# Working through a minibinder against abalone CD209 antigen-like protein E

The target is CD209 antigen-like protein E from Haliotis rufescens, possibly just one domain of it.

Target sequence: MPKGYHRMQVGQIVTYIKKHPKDRGWHDALRACQSEGASLVKMDSSKKQKLVDRKFPHFGRVYMWIGLNDVFQNDTFYWTDGERLTNIEAWIPGEPSLVAGGMDEDCVESRHGHKYMNDIPCHLLRSYLCEIDPLK

Starting minibinder, 68 residues: GVSKEDKKEAEKEAEKLAEEVLKEKKPDEVVYKNKQTETKDNVWLIFLLIDENNVVRYKLYPTPKELQ

In silico complex, binder last:
Amino acid sequence: MPKGYHRMQVGQIVTYIKKHPKDRGWHDALRACQSEGASLVKMDSSKKQKLVDRKFPHFGRVYMWIGLNDVFQNDTFYWTDGERLTNIEAWIPGEPSLVAGGMDEDCVESRHGHKYMNDIPCHLLRSYLCEIDPLK
Amino acid sequence: GVSKEDKKEAEKEAEKLAEEVLKEKKPDEVVYKNKQTETKDNVWLIFLLIDENNVVRYKLYPTPKELQ
């Protein structure tokens, strides 16, 4: 297990998560996670979000990149493990967008202590969480 | 920016990844993958989507090596 990863149990699932101290653009954050055998966090349940929020205080940096984007097609979101996000309105309110071409908003952030996610320009600098699935 | 030659090299790597995925892909499966690769001047992040009809799409995101 790489240095700084914390074990978390979400129901029957065990995962390992590390918060990185340096803000990065989304693509650089993913690349940094992958250099440790990880990926950007898959924040696919409210229970997981609450456990992460409790474990990793925000210290004034409440926004975090997560492993989700719609870089191929607006309003079609994929987690970095290839799973498609379904029920988009429940997680990203206001989608699908009525305005074509959210040109810079292809990557997804979460907000500490907040249920809903937000798609924003991928080049913005955010803190991020890397995750290792022990079964992979 | 990014030279045409360096981008073309990255595109060849994306096409190679797509060929590898197509060999193993099941009918009607959608495959989403990412991979890092290096070219002369850049480190690249490649995203690949192959849809249920085997239509291949990819996106390439460079980071110059001099900024590593």
């Amino acid at each position: 297990m790489p240095k700084g990863y914390h074990r978390m149990q979400v129901g029957q699932i065990v995962t390992y998560i590390k918060k990185h101290p340096k803000d990065r653009g989304w693509h650089d954050a993913l690349r940094a996670c992958q250099s440790e055998g990880a990926s950007l966090v898959k924040m696919d349940s409210s229970k997981k979000q609450k456990l992460v929020d409790r474990k990793f205080p925000h210290f004034g940096r409440v926004y975090m990149w997560i492993g989700l984007n719609d870089v191929f097609q607006n309003d079609t979101f994929y987690w970095t493990d290839g799973e498609r996000l379904t029920n988009i309105e429940a997680w990203i309110p206001g989608e699908p967008s009525l305005v074509a071409g959210g040109m810079d908003e292809d990557c997804v952030e979460s907000r500490h202590g907040h249920k809903y996610m937000n798609d924003i320009p991928c080049h913005l600098l955010r803190s991020y969480l890397c995750e290792i699935d022990p079964l992979k | 920016g990014v030279s045409k030659e360096d981008k073309k090299e990255a595109e060849k790597e994306a096409e190679k990844l797509a060929e590898e995925v197509l060999k193993e892909k099941k009918p009607d499966e959608v495959v989403y993958k990412n991979k890092q690769t290096e070219t002369k001047d850049n480190v690249w992040l490649i995203f690949l989507l192959i849809d249920e009809n085997n239509v291949v799409r990819y996106k390439l995101y460079p980071t110059p090596k001099e900024l590593q």

The target site has a helical part (W26, H27, D28, L30, R31, A32, Q34 and S35), a loop part (K22, R24, N69, V71, F72, Y78, W79, T80 and G82) and the strand residue D106. Every structure here is a prediction, and the binding verdicts are computed from those structures, not measured.

Each variant is made from the best design so far, the baseline, and replaces it only by doing better. Mutations always refer to the binder. The first baseline is the starting design, which has no reliable placement on the target.

## 1. Y32L

Checked Y32L in silico; it looks like a binder downgrade. Leucine keeps this first-strand position hydrophobic but gives up tyrosine's ring and hydroxyl. Neither version docks convincingly, so I can't point to a lost contact. Y32 stays.

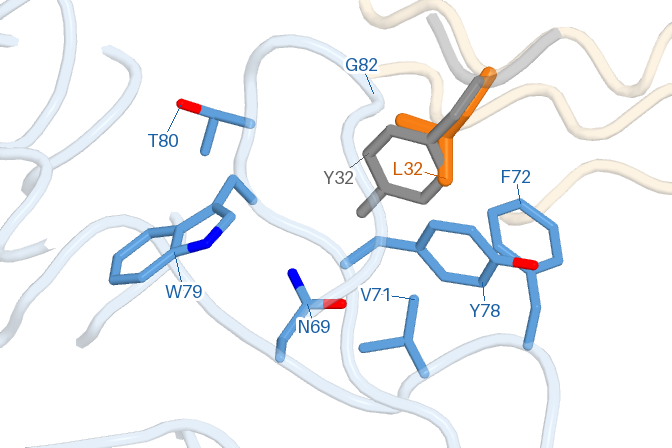
Y32L with target N69, F72 and Y78, showing the old side chain in gray, the new one in orange and the target's residues in blue. Here and below, any dashes link polar atoms that lie close in one sampled model; only those that persist from model to model count as bonds in the text.

## 2. R57W and Y61S

The R57W/Y61S variant is predicted to bind less strongly. On the third strand, a positive charge becomes a bulky aromatic, while a tyrosine shrinks to a small polar residue. With no dependable complex before or after, either could be responsible, and both are dropped.

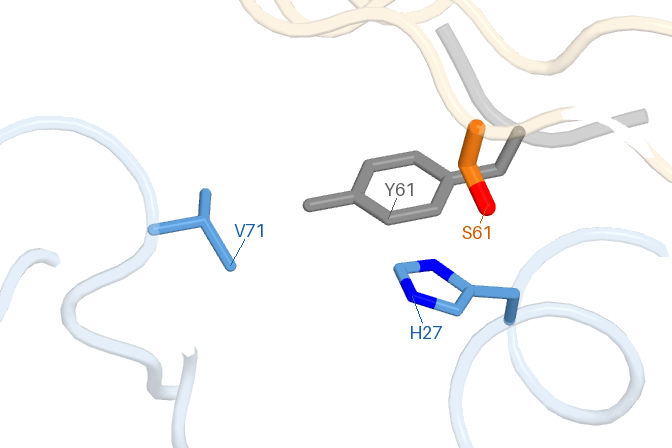
Y61S with target H27 and V71.

## 3. V43I

The binder bearing V43I is predicted to engage the target about as tightly as the baseline does. Isoleucine is a conservative swap on the second strand, one carbon larger and still beta-branched. The binder's placement remains uncertain, and valine is kept.

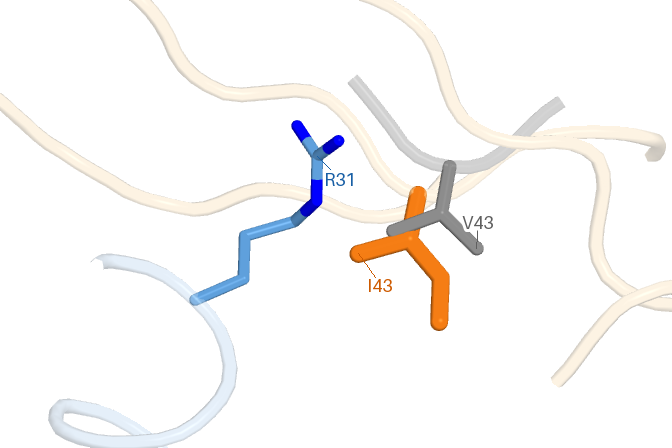
V43I with target R31.

## 4. N34H and L48V

Judged against the baseline, the N34H/L48V variant's modelled hold on the target is looser. A small amide on the first strand becomes an imidazole ring, and a second-strand leucine gets shorter. There is no trustworthy interface to explain the decline, and neither mutation is retained.

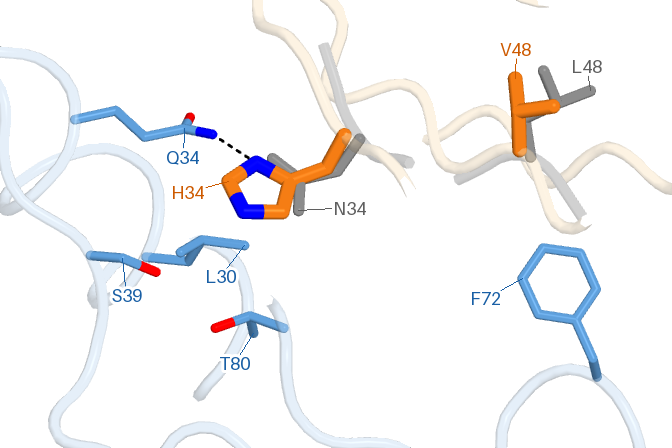
N34H and L48V with target L30, Q34, F72 and T80.

## 5. Q36K and Q68L

The predicted outcome of Q36K with Q68L is a loss of binding. Lysine adds positive charge to the first strand, and leucine makes the C-terminal loop residue hydrophobic. The binder still has no settled position, so the cause is unclear. Both glutamines remain.

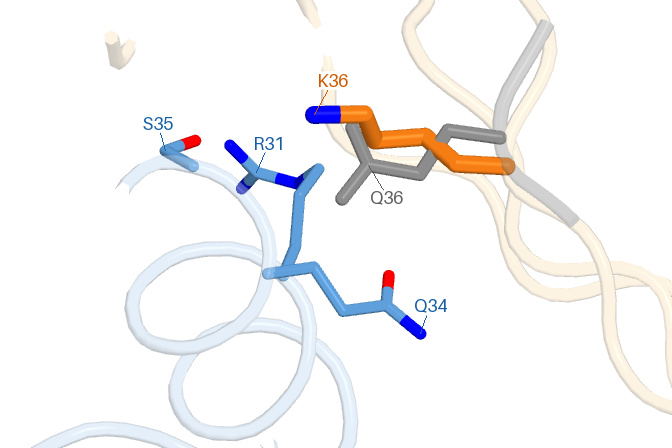
Q36K with target R31, Q34 and S35.

## 6. Q36E and L48I

Checked Q36E with L48I in silico; the pair looks like a downgrade. Position 36 now carries a negative charge, and L48 becomes its beta-branched isomer. Neither charge at 36 has helped, but each came with another mutation and without a readable interface. The baseline stands.

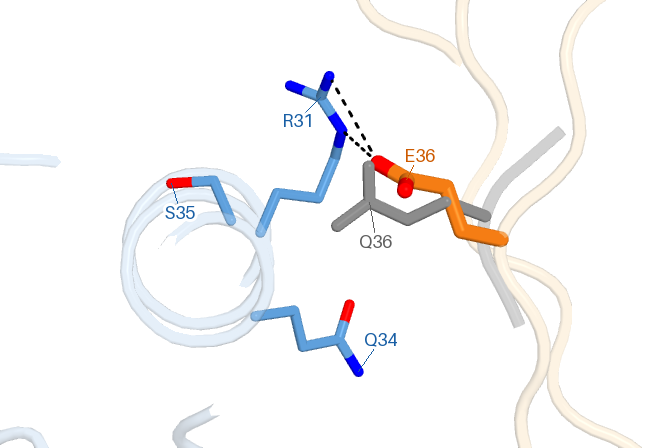
Q36E with target R31, Q34 and S35.

## 7. L45V

The L45V variant is expected to bind less strongly than the baseline. Valine generally suits a strand, but it offers less reach and hydrophobic surface than leucine. With neither design reliably docked, I can't tell whether that matters at this second-strand position. The mutation is set aside.

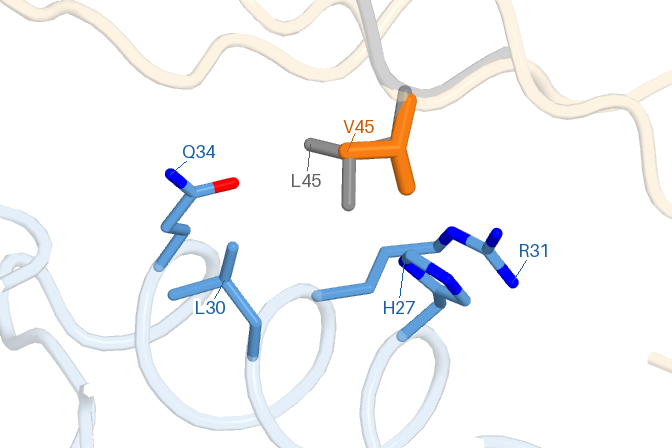
L45V with target H27, L30, R31 and Q34.

## 8. Q36K and R57Y

The binder bearing Q36K and R57Y is expected to engage the target less tightly than the baseline does. In effect, a positive charge moves from the third strand to the first, leaving an aromatic behind. Again there is no credible docking to interpret, and the starting design remains the baseline.

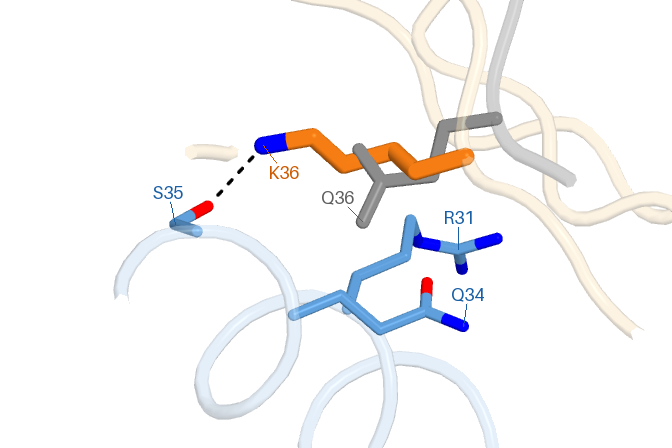
Q36K with target R31, Q34 and S35.

## 9. Q68D

Judged against the baseline, the Q68D variant's predicted hold on the target is far firmer. The binder now settles into a well-defined pose, where D68 forms a salt bridge and a backbone hydrogen bond with target R24.

Aspartate puts a second carboxylate at the chain's end, a good match for a target loop carrying K22 and R24. My inference is that this charge pairing anchors the tail and helps fix the placement of the whole binder. Neutral glutamine cannot form that salt bridge, nor can the leucine of variant 5. Q68D becomes the baseline.

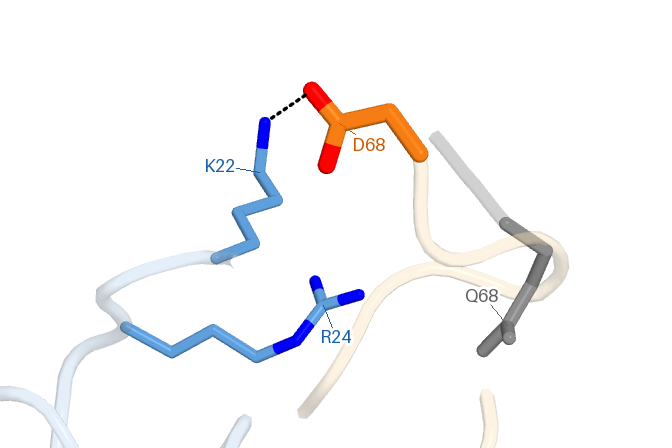
Q68D with target K22 and R24, the old binder overlaid on the new pose.

## 10. R57P

The computed outcome of R57P is a loss of binding. Arginine rests against target F72, and proline still does, but binder K59, farther along the third strand, loses its salt bridge to target E105.

Proline has no backbone NH and fits poorly within most strands, so it may disturb its neighbors. It also removes arginine's long, charged side chain, as did the paired mutations in variants 2 and 8. R57 is kept.

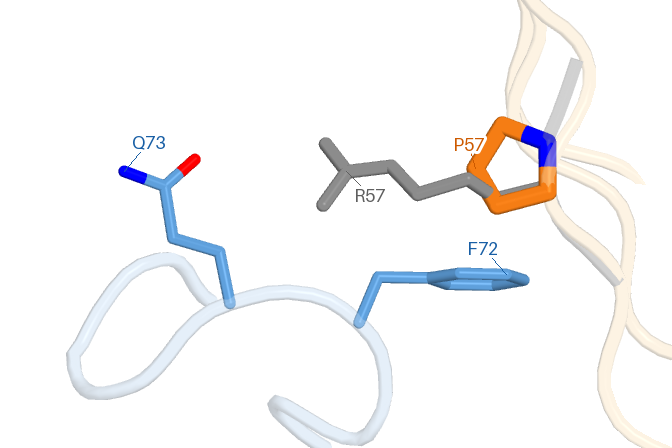
R57P with target F72 and Q73.

## 11. V43E

Checked V43E in silico; it looks like a major binder downgrade. Both valine and glutamate pack against target R31, but glutamate forms no salt bridge with it. Meanwhile, binder Q36 loses its hydrogen bond and packing with target Q34.

An acid next to an arginine sounds attractive, but arginine also has a hydrocarbon stem. Position 43 seems to serve as a nonpolar surface for it, which is consistent with isoleucine being tolerated earlier. A partly buried, unpaired carboxylate would be costly. V43 stays.

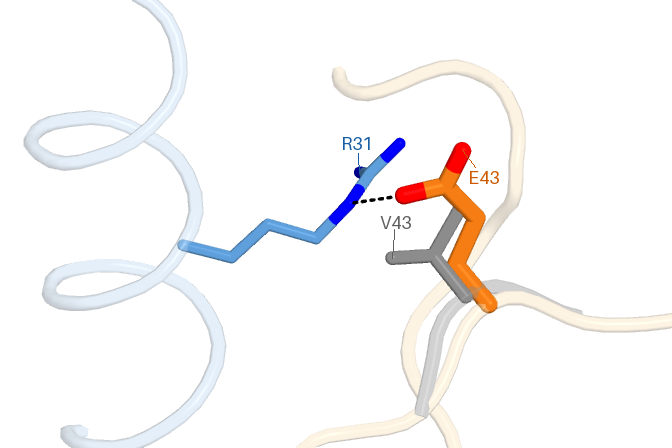
V43E with target R31.

## 12. Y61W

The Y61W variant is predicted to bind less strongly. Tyrosine lies against target H27 and hydrogen bonds to target E105. Tryptophan keeps the packing but hydrogen bonds to H27 instead. Binder L45 gains contact with target R31, while binder K59 loses its salt bridge to E105.

The new contacts apparently don't compensate for the lost links to E105. Tyrosine's combination of a ring and an outward-reaching hydroxyl may simply fit better, and it is retained.

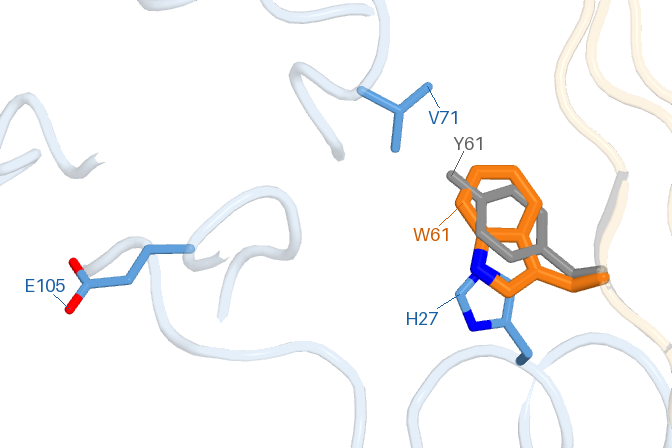
Y61W with target H27, V71 and E105.

## 13. F47H

The binder bearing F47H is predicted to engage the target about as tightly as the baseline does. On the second strand, phenylalanine packs against target W26, H27, L30 and F72. Histidine trades L30 for V71 and adds a hydrogen bond to H27. Elsewhere, binder Y32 loses contact with target G82.

This reads as an even exchange, with a smaller, more polar ring giving up some hydrophobic character for a hydrogen bond. The baseline keeps F47.

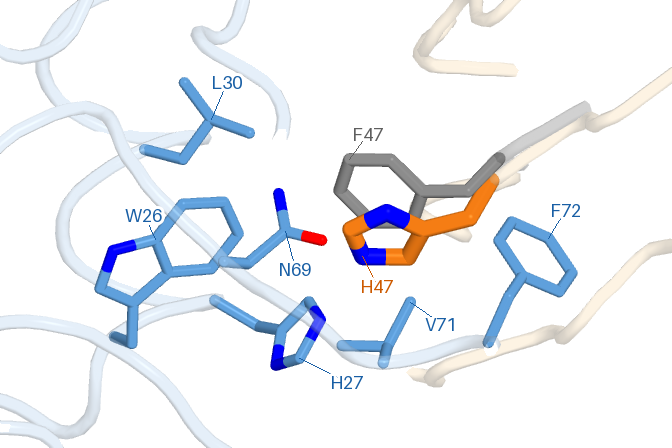
F47H with target W26, H27, L30, V71 and F72.

## 14. Y58F

Judged against the baseline, the Y58F variant's modelled hold is neither firmer nor looser. This third-strand residue only grazes target F72, with or without its hydroxyl, which probably explains the indifference. Binder L45 picks up contact with target R31, to no evident benefit. The mutation isn't adopted.

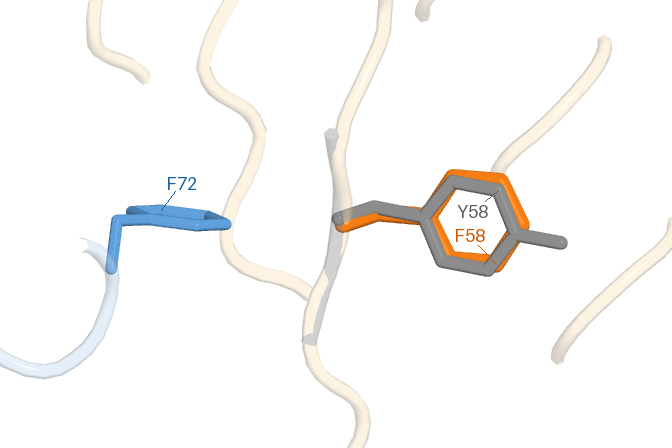
Y58F with target F72.

## 15. F47R and L48I

The predicted outcome of F47R with L48I is a large loss of binding. The binder no longer docks reliably. In the baseline, F47 sits among target W26, H27, L30 and F72, while L48 only brushes F72.

I suspect the arginine, since a long, charged side chain is a poor substitute for a compact ring in this largely hydrophobic patch. However, L48I hasn't been tested alone and could contribute. Both are discarded.

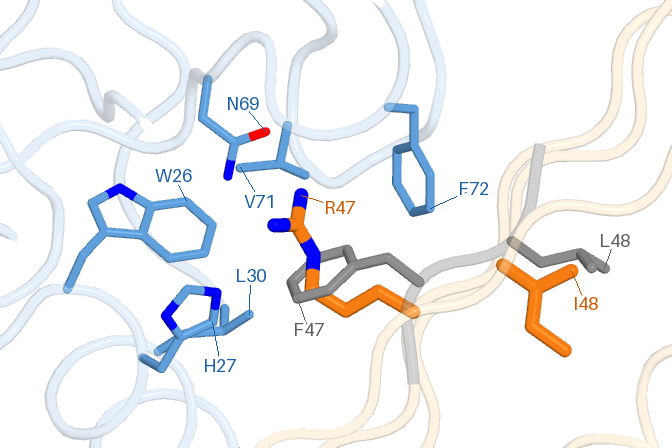
F47R and L48I with target W26, H27, L30 and F72.

## 16. L45V and F47H

Checked L45V with F47H in silico; it looks like a binder upgrade. L45 packs against target H27 and L30, whereas V45 keeps only H27. H47 again contacts target W26, H27, V71 and F72 and hydrogen bonds to H27. Binder Q36 gains packing against target R31.

F47H alone is a wash on this same baseline, so valine helps once histidine is present. Yet L45V alone hurts the starting design, so its value depends on context. Positions 45 and 47 are neighbors on one face of the strand, and shrinking both may let the sheet sit better against the target helix. The pair joins Q68D in the new baseline.

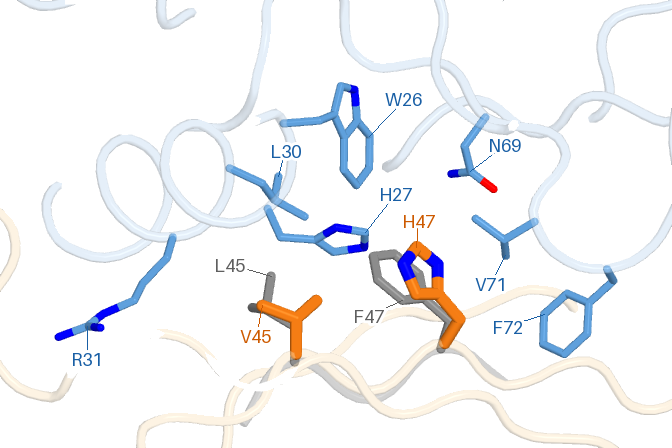
F47H and L45V with target W26, H27, L30, R31, V71 and F72.

## 17. L49Y and E66Q

The L49Y/E66Q variant is predicted to bind much less strongly. Its placement on the target becomes unreliable. In the baseline, second-strand L49 nestles against target F72 and Y78, while E66 in the tail makes only glancing contact with target R31.

Tyrosine may be too bulky beside those aromatics, and glutamine removes a negative charge near a basic part of the target. This variant can't separate the two explanations, and neither mutation is carried forward.

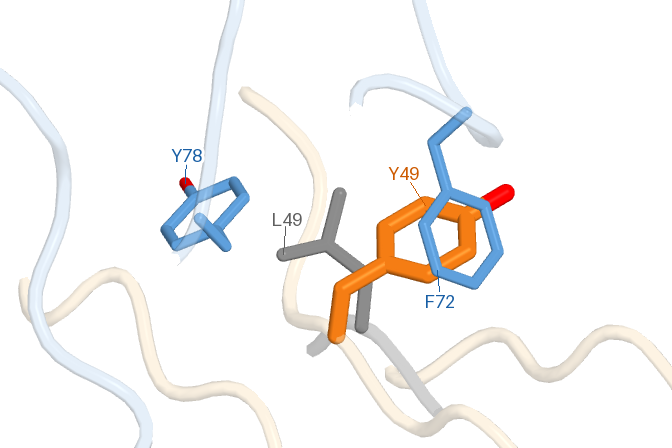
L49Y with target F72 and Y78, the variant overlaid on the earlier design's pose.

## 18. V30I and Y32I

The binder bearing V30I and Y32I is expected to engage the target far less tightly than the baseline does. Loop residue V30 just reaches target Y78, and I30 makes no consistent contact. Y32 hydrogen bonds to target N69 and packs against F72, Y78 and G82, while I32 keeps only Y78 and G82.

The effects spread: binder L49 loses target Y78 and binder K59 loses target V71, although binder Y61 gains V71. Losing tyrosine's ring and hydroxyl is the likelier cause, in line with Y32L, but V30I may share the blame. The baseline is unchanged.

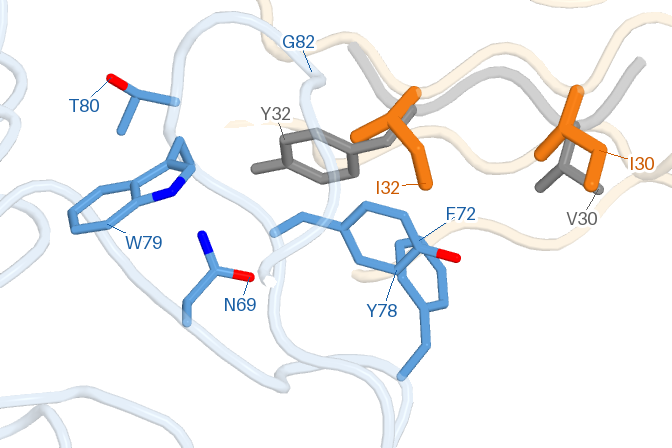
Y32I and V30I with target N69, F72, Y78 and G82.

## 19. T63G

The computed outcome of T63G is a gain in binding. Threonine, on the third strand, packs against target H27 and hydrogen bonds to R31, whereas glycine only skims D28 and R31. Binder V45 gains packing against R31, and binder K65 loses its backbone hydrogen bond to it.

The contacts alone don't explain the gain. Possibly glycine's small size and flexibility give R31 and the binder's tail room to settle. T63G is carried forward.

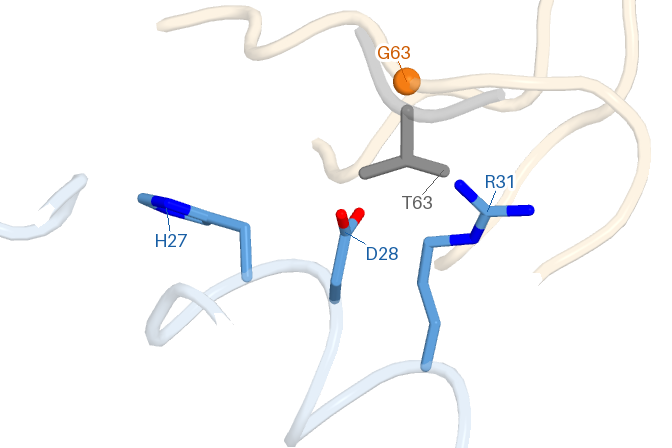
T63G with target H27, D28 and R31.

## The resulting design

The best design overall carries L45V, F47H, T63G and Q68D. It has a well-defined modelled interface and is predicted to bind far better than the starting design.

Final sequence: GVSKEDKKEAEKEAEKLAEEVLKEKKPDEVVYKNKQTETKDNVWVIHLLIDENNVVRYKLYPGPKELD

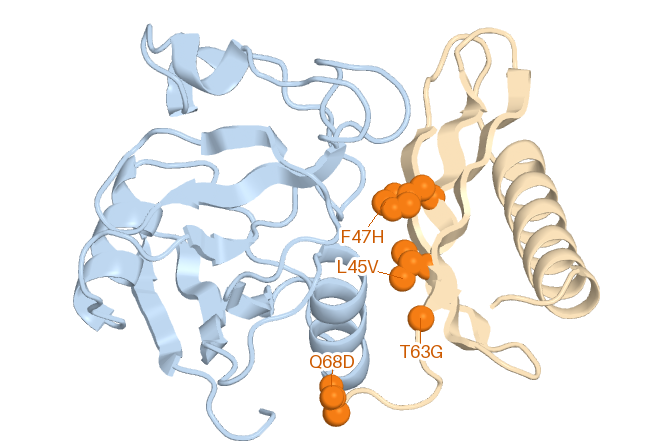
The whole final complex, with the target in pale blue, the binder in pale orange and the side chains that differ from the start as orange spheres.

## What this target wants

Above all, the predictions favor an acidic end to the binder. In the final model, D68 forms salt bridges with target K22 and R24. Beside it, binder L67 packs against target R24, D28, R31 and A32, and the backbone of binder P64 hydrogen bonds to R31. Glycine is preferred over threonine at 63, just ahead of this tail.

Against the target helix, they favor compact side chains. Binder V43 and V45 give target R31 a nonpolar surface, and binder H47, paired with V45, supplies a ring that fits among target W26, H27, V71 and F72 and hydrogen bonds to H27. Binder Y61 also rests on H27, while the amides of binder N34 and Q36 hydrogen bond to target Q34.

At the target loops, the favored arrangement has binder Y32 and L49 against target F72 and Y78, with Y32 hydrogen bonding to N69. The long side chains of binder R57 and K59 lie against F72, and these residues hydrogen bond to the target backbone at F72 and V71, respectively.

The predictions argue against an acid at binder position 43, proline at 57, tryptophan at 61 and an aliphatic replacement for Y32. Arginine at 47 and tyrosine at 49 are also suspect, though each is seen only alongside another mutation.